# Substitutions in an antibody Fv against a Leptospira UPF0175 family protein

The site on this Leptospira UPF0175 family protein posed a problem of mixed chemistry. Acidic, basic and hydrophobic side chains lay close together on helices and loops, so an antibody had to cover nonpolar surface without burying charges that lacked a partner. All structures and binding outcomes here were computed predictions, with no affinity measurements behind them.

Target sequence: MSLLQIEIPDHLLLAINETEDSLKNDLKFEFAKHLFTKGKFTLTQAAEFSSLDLKTFMQKISRDGIPVIDYDSDDLDSELSLLK

Starting Fv: VH: QVQLVESGGGVVRPGRSLRLSCAASGFTFSSYHMNWVRQAPGKGLEWVAYISSGSDDIYYRDSVKGRFTISRDDSKNTLYLQMNSLRTEDTAVYYCARDGEITVTSFGLTATNSVWGLGTTVTVSS VL: DIVMTQSPLSLSVTPGEPASISCRSSQSVIPPNTLMLIDWYLQKPGHSPQLLIYLISRRASGVPDRFSGSGSGTEYTLKISRVEAEDVGVYYCMQELFFPFTFGQGTKLEIK

A model of the two together, with the target as the first chain:
């Protein structure tokens, strides 16, 4: 388990106007979504990082216009072998 | 065995309140998202409300927002629907439903079955 | 809100013959190739609904293989290869990707 620390200027934190827990959840979700669209996270990894179950993660990113393709571990293995 | 048993339905006049309960057994209630779904007499199914595991996300159909409140008590394995300012169009059988989960397996995406109770009848009439 | 439209609304089938029920979702801003969360339910007379199909095409546990689902985009289909007397009831499609979750109007299946 690794801990990352992020500094936020106080005036920007005030503009965000969220609780610390809400902000942490939003940051983790947005970063997981970003890494998923870049192909750095699988669907499962992005959901795990967001602390969301798979279905909830799929619902949330679909609302934001990010497509989810039917995920199959065999298809992933085939995809990864092509990239080697 | 997985079971959901609704109670608290009845006959009331418009403007009154009812509180529905749904007793869950046979599974880890706190781990599942839950829904209320209703069916007016002779009509189809209509989703009413959703509450996530941990109660972080709550959604309502527009026609009940501000009047109905979904809640859960994980220590009692019970889902609730508080229905205030009842209208005749709220007359229906109300079902408690456990949301299905989606997981990844070696065969791709799979789900656990959604599970429904037997329903409790709410009648709102003059 | 996403409107789910079923066709036909009523179906009368001779036992042993196939049946097909379609479900169309309203036009939306959903990106192409988005996996919709489409489910099919059967409500037998006097019973609560039971799940038949989830994720468009996957049979729920205990559902006979004569039931199959397919579709993509805005068009989804439930097929029964050989209708049996126990298949009588009302069939609903449902989407659970966007709140509010929405059901089709239902298709009543009867035996001739």
């Amino acid at each position: 388990m690794s801990l990352l620390q992020i500094e936020i200027p106080d005036h920007l934190l005030l503009a965000i106007n969220e609780t610390e827990d809400s902000l942490k959840n939003d940051l983790k979700f947005e970063f997981a979504k970003h890494l998923f669209t870049k192909g750095k996270f699988t669907l499962t990894q992005a959901a795990e990082f967001s602390s969301l179950d798979l279905k909830t993660f799929m619902q949330k990113i679909s609302r934001d216009g990010i497509p989810v393709i039917d995920y199959d571990s065999d298809d992933l293995d085939s995809e990864l072998s092509l990239l080697k | 065995q997985v079971q959901l048993v609704e109670s608290g339905g009845g006959v009331v006049r418009p403007g009154r309140s009812l509180r529905l309960s749904c007793a869950a057994s046979g599974f880890t209630f706190s781990s599942y998202h839950m829904n209320w779904v209703r069916q007016a007499p002779g009509k189809g199914l209509e989703w009413v409300a959703y509450i996530s595991s941990g109660s972080d996300d709550i959604y309502y159909r527009d026609s009940v927002k501000g009047r109905f409140t979904i809640s859960r008590d994980d220590s009692k394995n019970t889902l609730y629907l508080q229905m205030n300012s009842l209208r005749t169009e709220d007359t229906a059988v109300y079902y408690c439903a456990r949301d299905g989960e989606i997981t990844v397996t070696s065969f791709g995406l799979t789900a656990t079955n959604s599970v429904w109770g037997l329903g409790t009848t709410v009648t709102v009439s003059s | 809100d996403i409107v789910m439209t079923q066709s036909p609304l009523s179906l009368s089938v001779t036992p042993g013959e196939p049946a097909s029920i379609s479900c169309r979702s309203s036009q939306s801003v959903i990106p192409p190739n988005t996996l919709m969360l489409i489910d099919w339910y059967l409500q037998k007379p006097g019973h609560s609904p039971q799940l038949l199909i989830y994720l468009i095409s996957r049979r729920a546990s205990g559902v006979p293989d004569r039931f199959s689902g397919s579709g993509s985009g805005t068009e989804y289909t439930l097929k029964i290869s050989r209708v049996e007397a126990e298949d009588v009831g009302v069939y609903y499609c449902m989407q659970e990707l966007f709140f509010p979750f929405t059901f089709g109007q239902g298709t009543k299946l009867e035996i001739k």

Residues were numbered sequentially along each chain, without an antibody numbering scheme. In the starting model, heavy-chain D99 and light-chain E96 formed salt bridges with target K55. The heavy-chain CDR-H3 loop covered target L54, M58 and Y71, while light-chain L35 paired with the backbone of target V68.

## Step 1: heavy-chain Y59M + G100L + I102R

Before these substitutions, Y59 in CDR-H2 grazed target R63. In CDR-H3, G100 made a backbone hydrogen bond to target K55, and I102 lay against target L54, K55 and M58. The variant was predicted to bind worse than the starting design, which was retained.

M59 still grazed target R63 and L100 met target D53 and K55, but R102 only brushed D53. The Fv shifted, losing CDR-H3 packing against target Y71. Removing the hydrophobic isoleucine may have contributed, although its effect was not isolated.

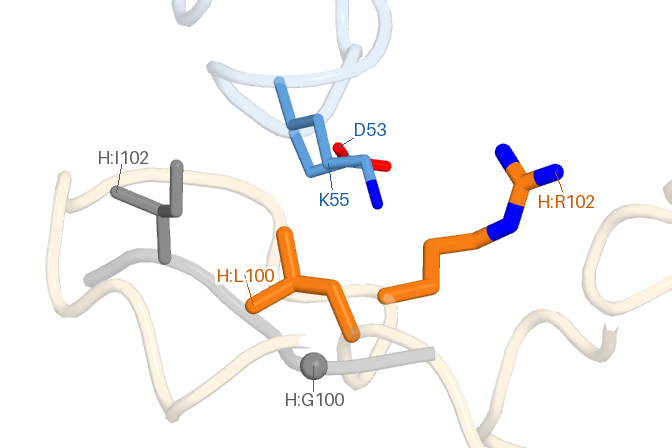
Heavy-chain I102R + G100L near target D53 and K55, with the old binder overlaid on the new pose, old side chains gray, new ones orange and target residues blue. Only one of the repeated predictions is pictured each time, with dashes for its possible hydrogen bonds; some don't hold up in repeat predictions, and the text doesn't count them.

## Step 2: heavy-chain L109V

L109V shortened a CDR-H3 side chain that rested against target M58 and Y71. The modelled interface improved greatly, and this became the best design so far.

In a shifted pose, V109 contacted target L80 and L83. Heavy-chain Y59 settled against target R63 and heavy-chain E101 against target D53, despite the latter pair's like charges, while heavy-chain I102 left target K55 and M58. The compact, β-branched valine probably suited a different seating of the loop against the target's leucines.

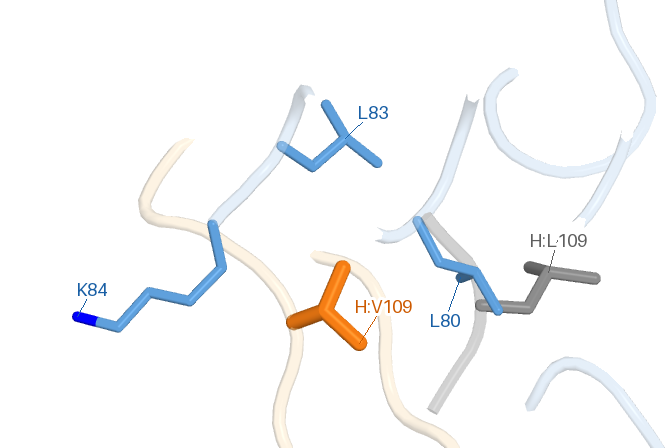
Heavy-chain L109V near target L80, L83 and K84, with the old binder overlaid on the new pose.

## Step 3: light-chain L37Q

L37Q placed an amide in CDR-L1, where leucine had touched target K55 and M58. The variant was expected to be a much weaker binder and was set aside.

Q37 instead contacted and hydrogen-bonded to target Q59, and heavy-chain V104 lost target T44 and E48. The new bond apparently could not replace leucine's fit against methionine and the aliphatic stem of lysine.

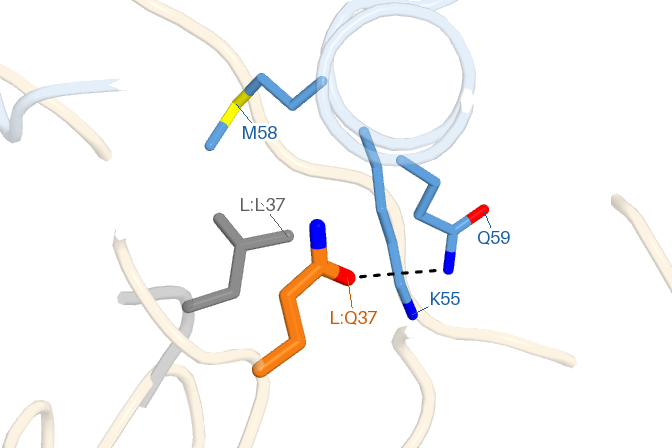
Light-chain L37Q beside target K55, M58 and Q59.

## Step 4: heavy-chain V109M

V109M put a longer, flexible side chain where valine met target L80 and L83. By the model, binding became far less likely, so valine stayed.

M109 reached target Y71, as the original leucine had. The pose moved, and heavy-chain I102 lost its backbone pairing with target L54. This suggested that longer side chains here favored a poorer loop placement despite being hydrophobic.

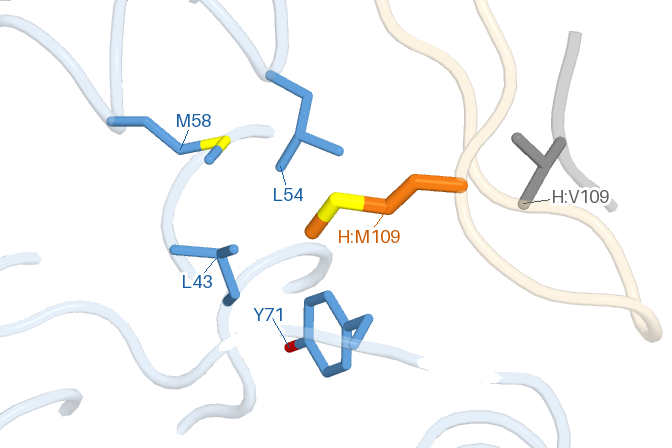
Heavy-chain V109M near target L43, L54, M58 and Y71, with the old binder overlaid on the new pose.

## Step 5: light-chain N33H

N33H replaced a CDR-L1 asparagine that touched target I69 and hydrogen-bonded to target D70 through both backbone and side chain. Predicted binding was about the same, and the substitution was not adopted.

H33 kept only the backbone bond to target D70, implying that the asparagine's side-chain contacts were dispensable.

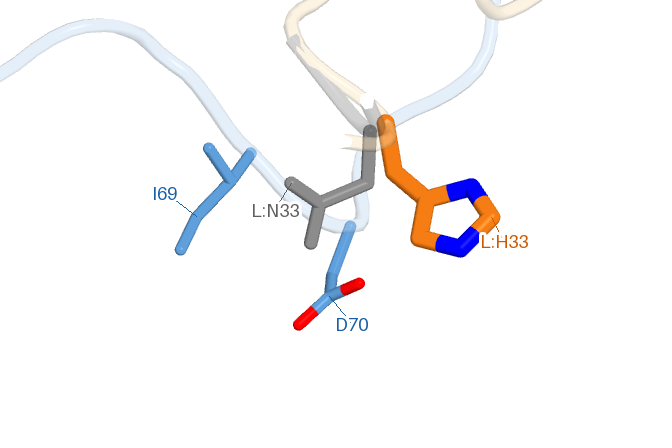
Light-chain N33H beside target I69 and D70.

## Step 6: heavy-chain G100Q + I102F + light-chain T34V

Heavy-chain G100 had bonded to target K55, and I102 had met target L54 through both packing and backbone pairing. Light-chain T34 had skimmed target P67, V68 and I69. The modelled interface deteriorated, and none of the substitutions was kept.

Q100 preserved the backbone bond, F102 contacted target L54 and K55 without the backbone pairing, and V34 met target P67. Heavy-chain V109 moved from target L80 to L54. The aromatic ring may have displaced CDR-H3, but the causes could not be separated.

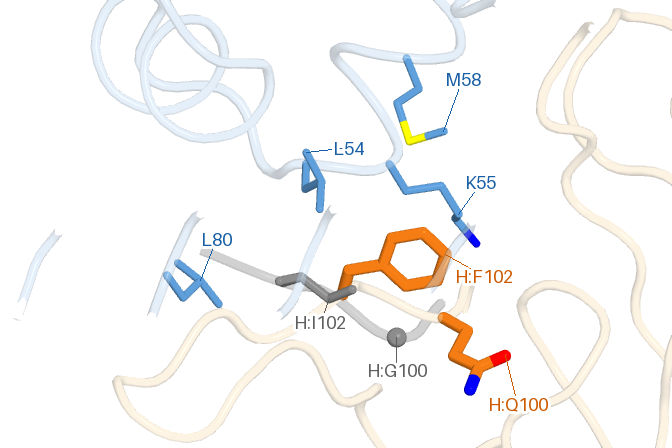
Heavy-chain I102F + G100Q near target L54, K55, M58 and L80.

## Step 7: heavy-chain G100Y

G100Y added a large ring where glycine offered only a backbone bond to target K55. The variant was expected to bind about as well as the best design so far, which stayed in place.

Y100 kept that bond and also leaned against target K55, but CDR-H3 lost contacts with target E48 and L80. Gains and losses plausibly cancelled, and bulk itself appeared tolerable here.

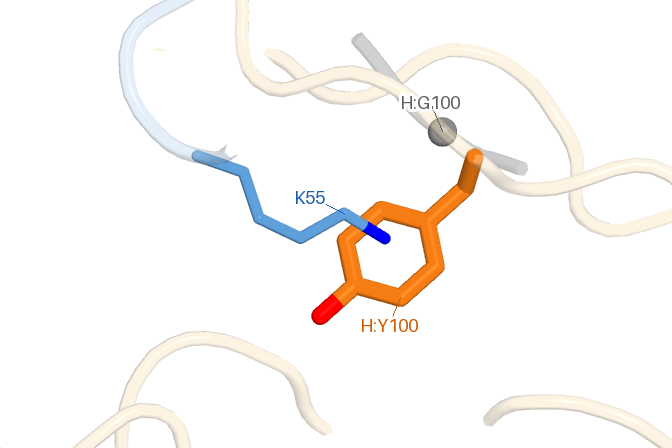
Heavy-chain G100Y beside target K55.

## Step 8: heavy-chain Y50D + I102L + light-chain F98G

Heavy-chain Y50 had lightly touched target Q59, heavy-chain I102 had held target L54, and light-chain F98 in CDR-L3 had covered target S62. The combination was predicted to bind far worse and was dropped.

The model could not place the Fv reliably, so no new contacts could be assigned. Removing aromatic side chains may have hollowed out the binding surface, and the altered branching at position 102 could also have mattered.

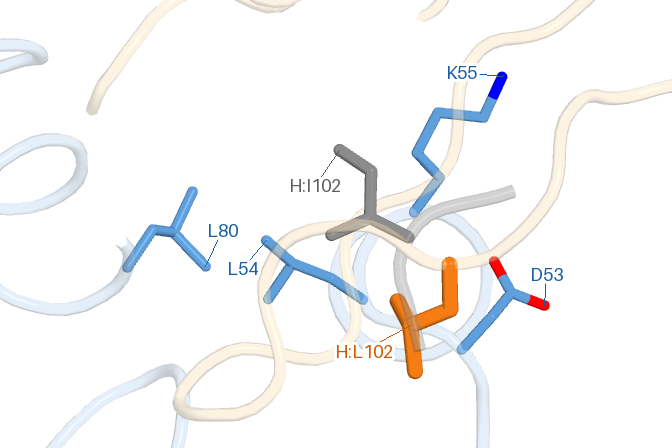
Heavy-chain I102L, superimposed near target D53, L54, K55 and L80.

## Step 9: light-chain N33K

N33K introduced a positive charge where asparagine contacted target I69 and D70. By the model, binding was about as likely as before, and asparagine was retained.

K33 maintained the backbone pairing and formed a salt bridge with target D70, but no longer touched target I69. The ion pair perhaps only repaid the lost contacts and the cost of shedding water.

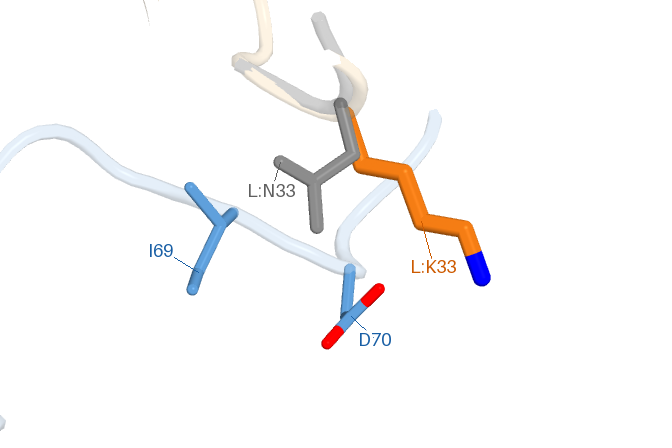
Light-chain N33K beside target I69 and D70.

## Step 10: heavy-chain G100E + I102K + G108W

Within CDR-H3, G100 had bonded to target K55, I102 had engaged target L54, and G108 had just reached target L83. A much weaker binder was expected from these substitutions, and they were discarded.

Neither E100 nor K102 found a stable partner. In a changed pose, W108 lay against target D53 and took over the backbone pairing with target L54, while heavy-chain H33 lost its hydrogen bonds to target D53 and T56. The added charges and bulk probably rearranged the loop at the expense of neighboring contacts.

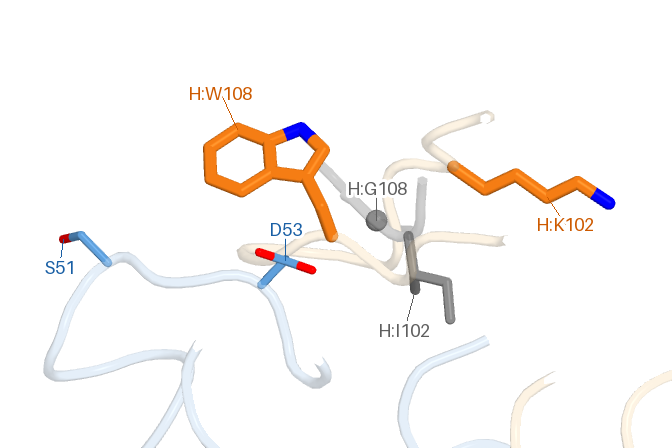
Heavy-chain I102K + G108W near target S51 and D53, with the old binder overlaid on the new pose.

## Step 11: heavy-chain E101R + V109T + light-chain N33R

Heavy-chain E101 had sat against the like-charged target D53, heavy-chain V109 against target L80 and L83, and light-chain N33 against target I69 and D70. Predicted binding was essentially unchanged, and the set was not carried forward.

R101 contacted target D53 without the repulsion, and R33 added a salt bridge to its backbone bond with target D70. T109, valine-shaped but more polar, only skimmed target L80, L83 and K84. Better charge matching may have offset looser packing, or each change may have mattered little.

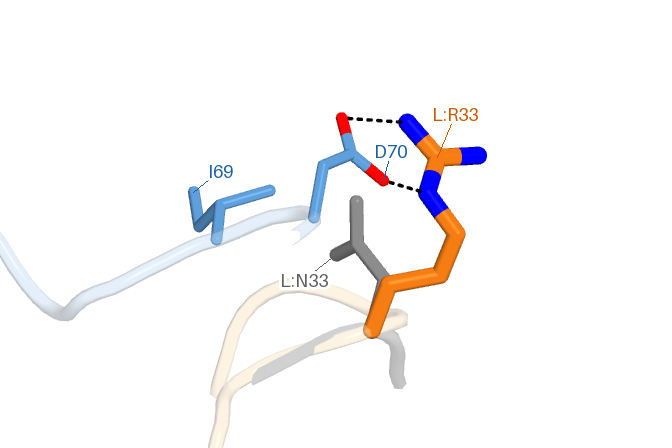
Light-chain N33R beside target I69 and D70.

## Step 12: heavy-chain I102H + V104I + light-chain L97I

Heavy-chain I102 had rested on target L54, heavy-chain V104 on target T44 and E48, and light-chain L97 on target M58 and S62. The variant was far less likely to bind, by the model, and was not kept.

No dependable binding geometry emerged, so contacts could not explain the result. A polar ring at position 102 or a poorer fit of either new isoleucine remained possible causes.

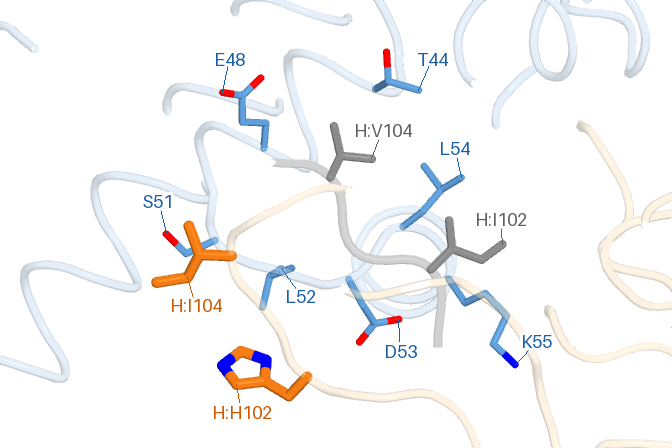
Heavy-chain I102H + V104I, superimposed near target T44, E48 and S51 through K55.

## Step 13: heavy-chain D99Y

D99Y exchanged the CDR-H3 carboxylate that paired with target K55 for a neutral aromatic group. The design was predicted to bind much worse, so aspartate remained.

Its placement on the target became uncertain. This single substitution pointed to a need for the small acidic residue, although it could not distinguish lost charge from added bulk.

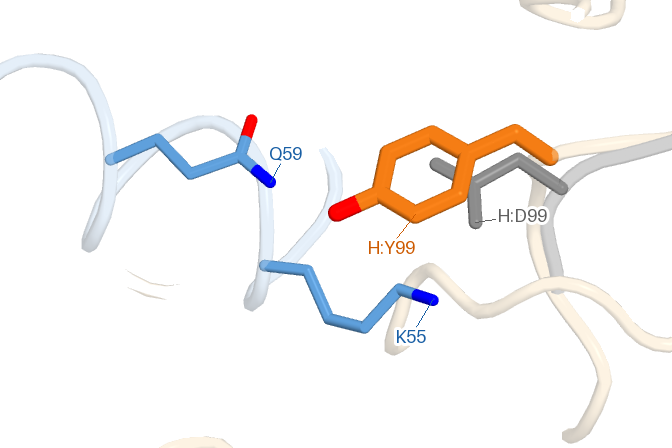
Heavy-chain D99Y, superimposed near target K55 and Q59.

## Step 14: heavy-chain T105E + light-chain L37W + F101L

Heavy-chain T105 had grazed target E48. Light-chain L37 had fitted against target K55 and M58, and light-chain F101 had brushed target Q59. The modelled interface deteriorated sharply, leaving the best design so far unchanged.

W37 contacted target K55, M58 and Q59 and hydrogen-bonded to target S62, whereas E105 and L101 made no consistent contact. The Fv moved, separating heavy-chain D57 and Y59 from target K60 and R63, respectively. Tryptophan may have acted as a wedge, though repulsion between heavy-chain E105 and target E48 was also possible.

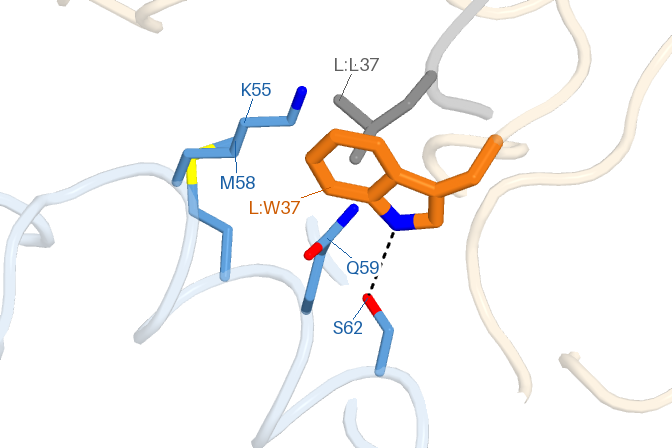
Light-chain L37W beside target K55, M58, Q59 and S62.

## Step 15: heavy-chain G100H + T103W + S106A

In CDR-H3, G100 and S106 had made backbone hydrogen bonds to target K55 and E48, respectively, while T103 had scarcely reached target D53. The variant was expected to be a stronger binder and became the best design so far.

H100 kept the backbone bond, W103 covered target L52 and D53, and A106 lightly touched target L80 and L83. Heavy-chain I102 gained a backbone bond to target D53 and packing against K55, although heavy-chain H33 lost its bond to D53. Heavy-chain V109 traded target L80 for L76. Broader coverage of target L52 through K55 was a plausible explanation, but no substitution could be credited alone.

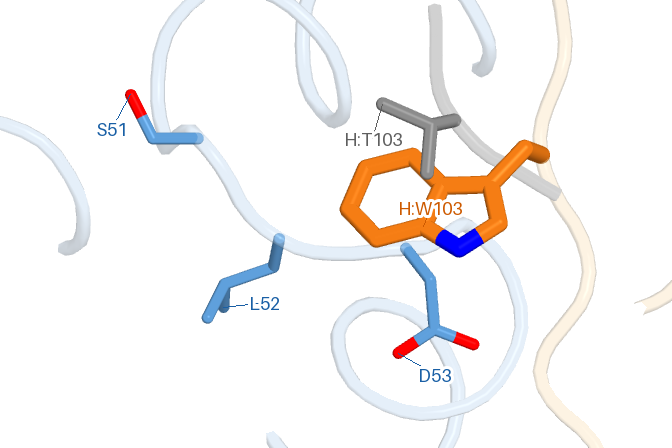
Heavy-chain T103W beside target S51, L52 and D53.

## Heavy-chain G100H + T103W + S106A + L109V

The best design overall carried these substitutions with an unchanged light chain. Its interface was modelled with confidence, and it was predicted to bind far better than the starting Fv.

Final Fv: VH: QVQLVESGGGVVRPGRSLRLSCAASGFTFSSYHMNWVRQAPGKGLEWVAYISSGSDDIYYRDSVKGRFTISRDDSKNTLYLQMNSLRTEDTAVYYCARDHEIWVTAFGVTATNSVWGLGTTVTVSS VL: DIVMTQSPLSLSVTPGEPASISCRSSQSVIPPNTLMLIDWYLQKPGHSPQLLIYLISRRASGVPDRFSGSGSGTEYTLKISRVEAEDVGVYYCMQELFFPFTFGQGTKLEIK

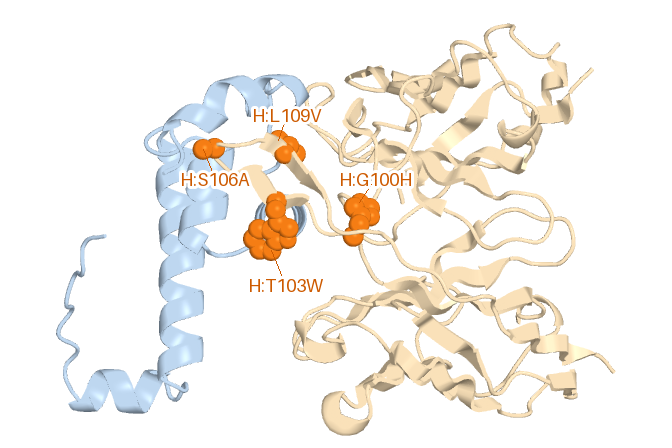
The whole final complex, with the target pale blue, the binder pale orange and side chains that differ from the start as orange spheres.

## What the predictions favored

The predictions favored surrounding target K55 with both acid and hydrocarbon: heavy-chain D99 and light-chain E96 for its charge, and light-chain L37 against it and the nearby target M58. Light-chain L35, L97 and F98 extended the nonpolar coverage, while heavy-chain D57 and Y59 engaged target R63. Of these binder positions, only D99 and L37 were tested alone.

In CDR-H3, the clearest preference was for a short, β-branched residue at heavy-chain position 109, near the target's C-terminal leucines. Heavy-chain I102 appeared worth preserving against target L54, since every variant replacing it was predicted to bind worse, although each carried other substitutions. Heavy-chain position 100 tolerated rings while keeping its backbone bond, and tryptophan at 103 belonged to a favorable combination. Light-chain position 33 accepted several polar side chains, all of which kept the backbone pairing with target D70.

The models argued against leucine or methionine at heavy-chain 109, a bulky neutral residue at heavy-chain 99, and glutamine or possibly tryptophan at light-chain 37. They gave little reason to pursue an extra hydrogen bond or salt bridge at the expense of existing hydrophobic packing.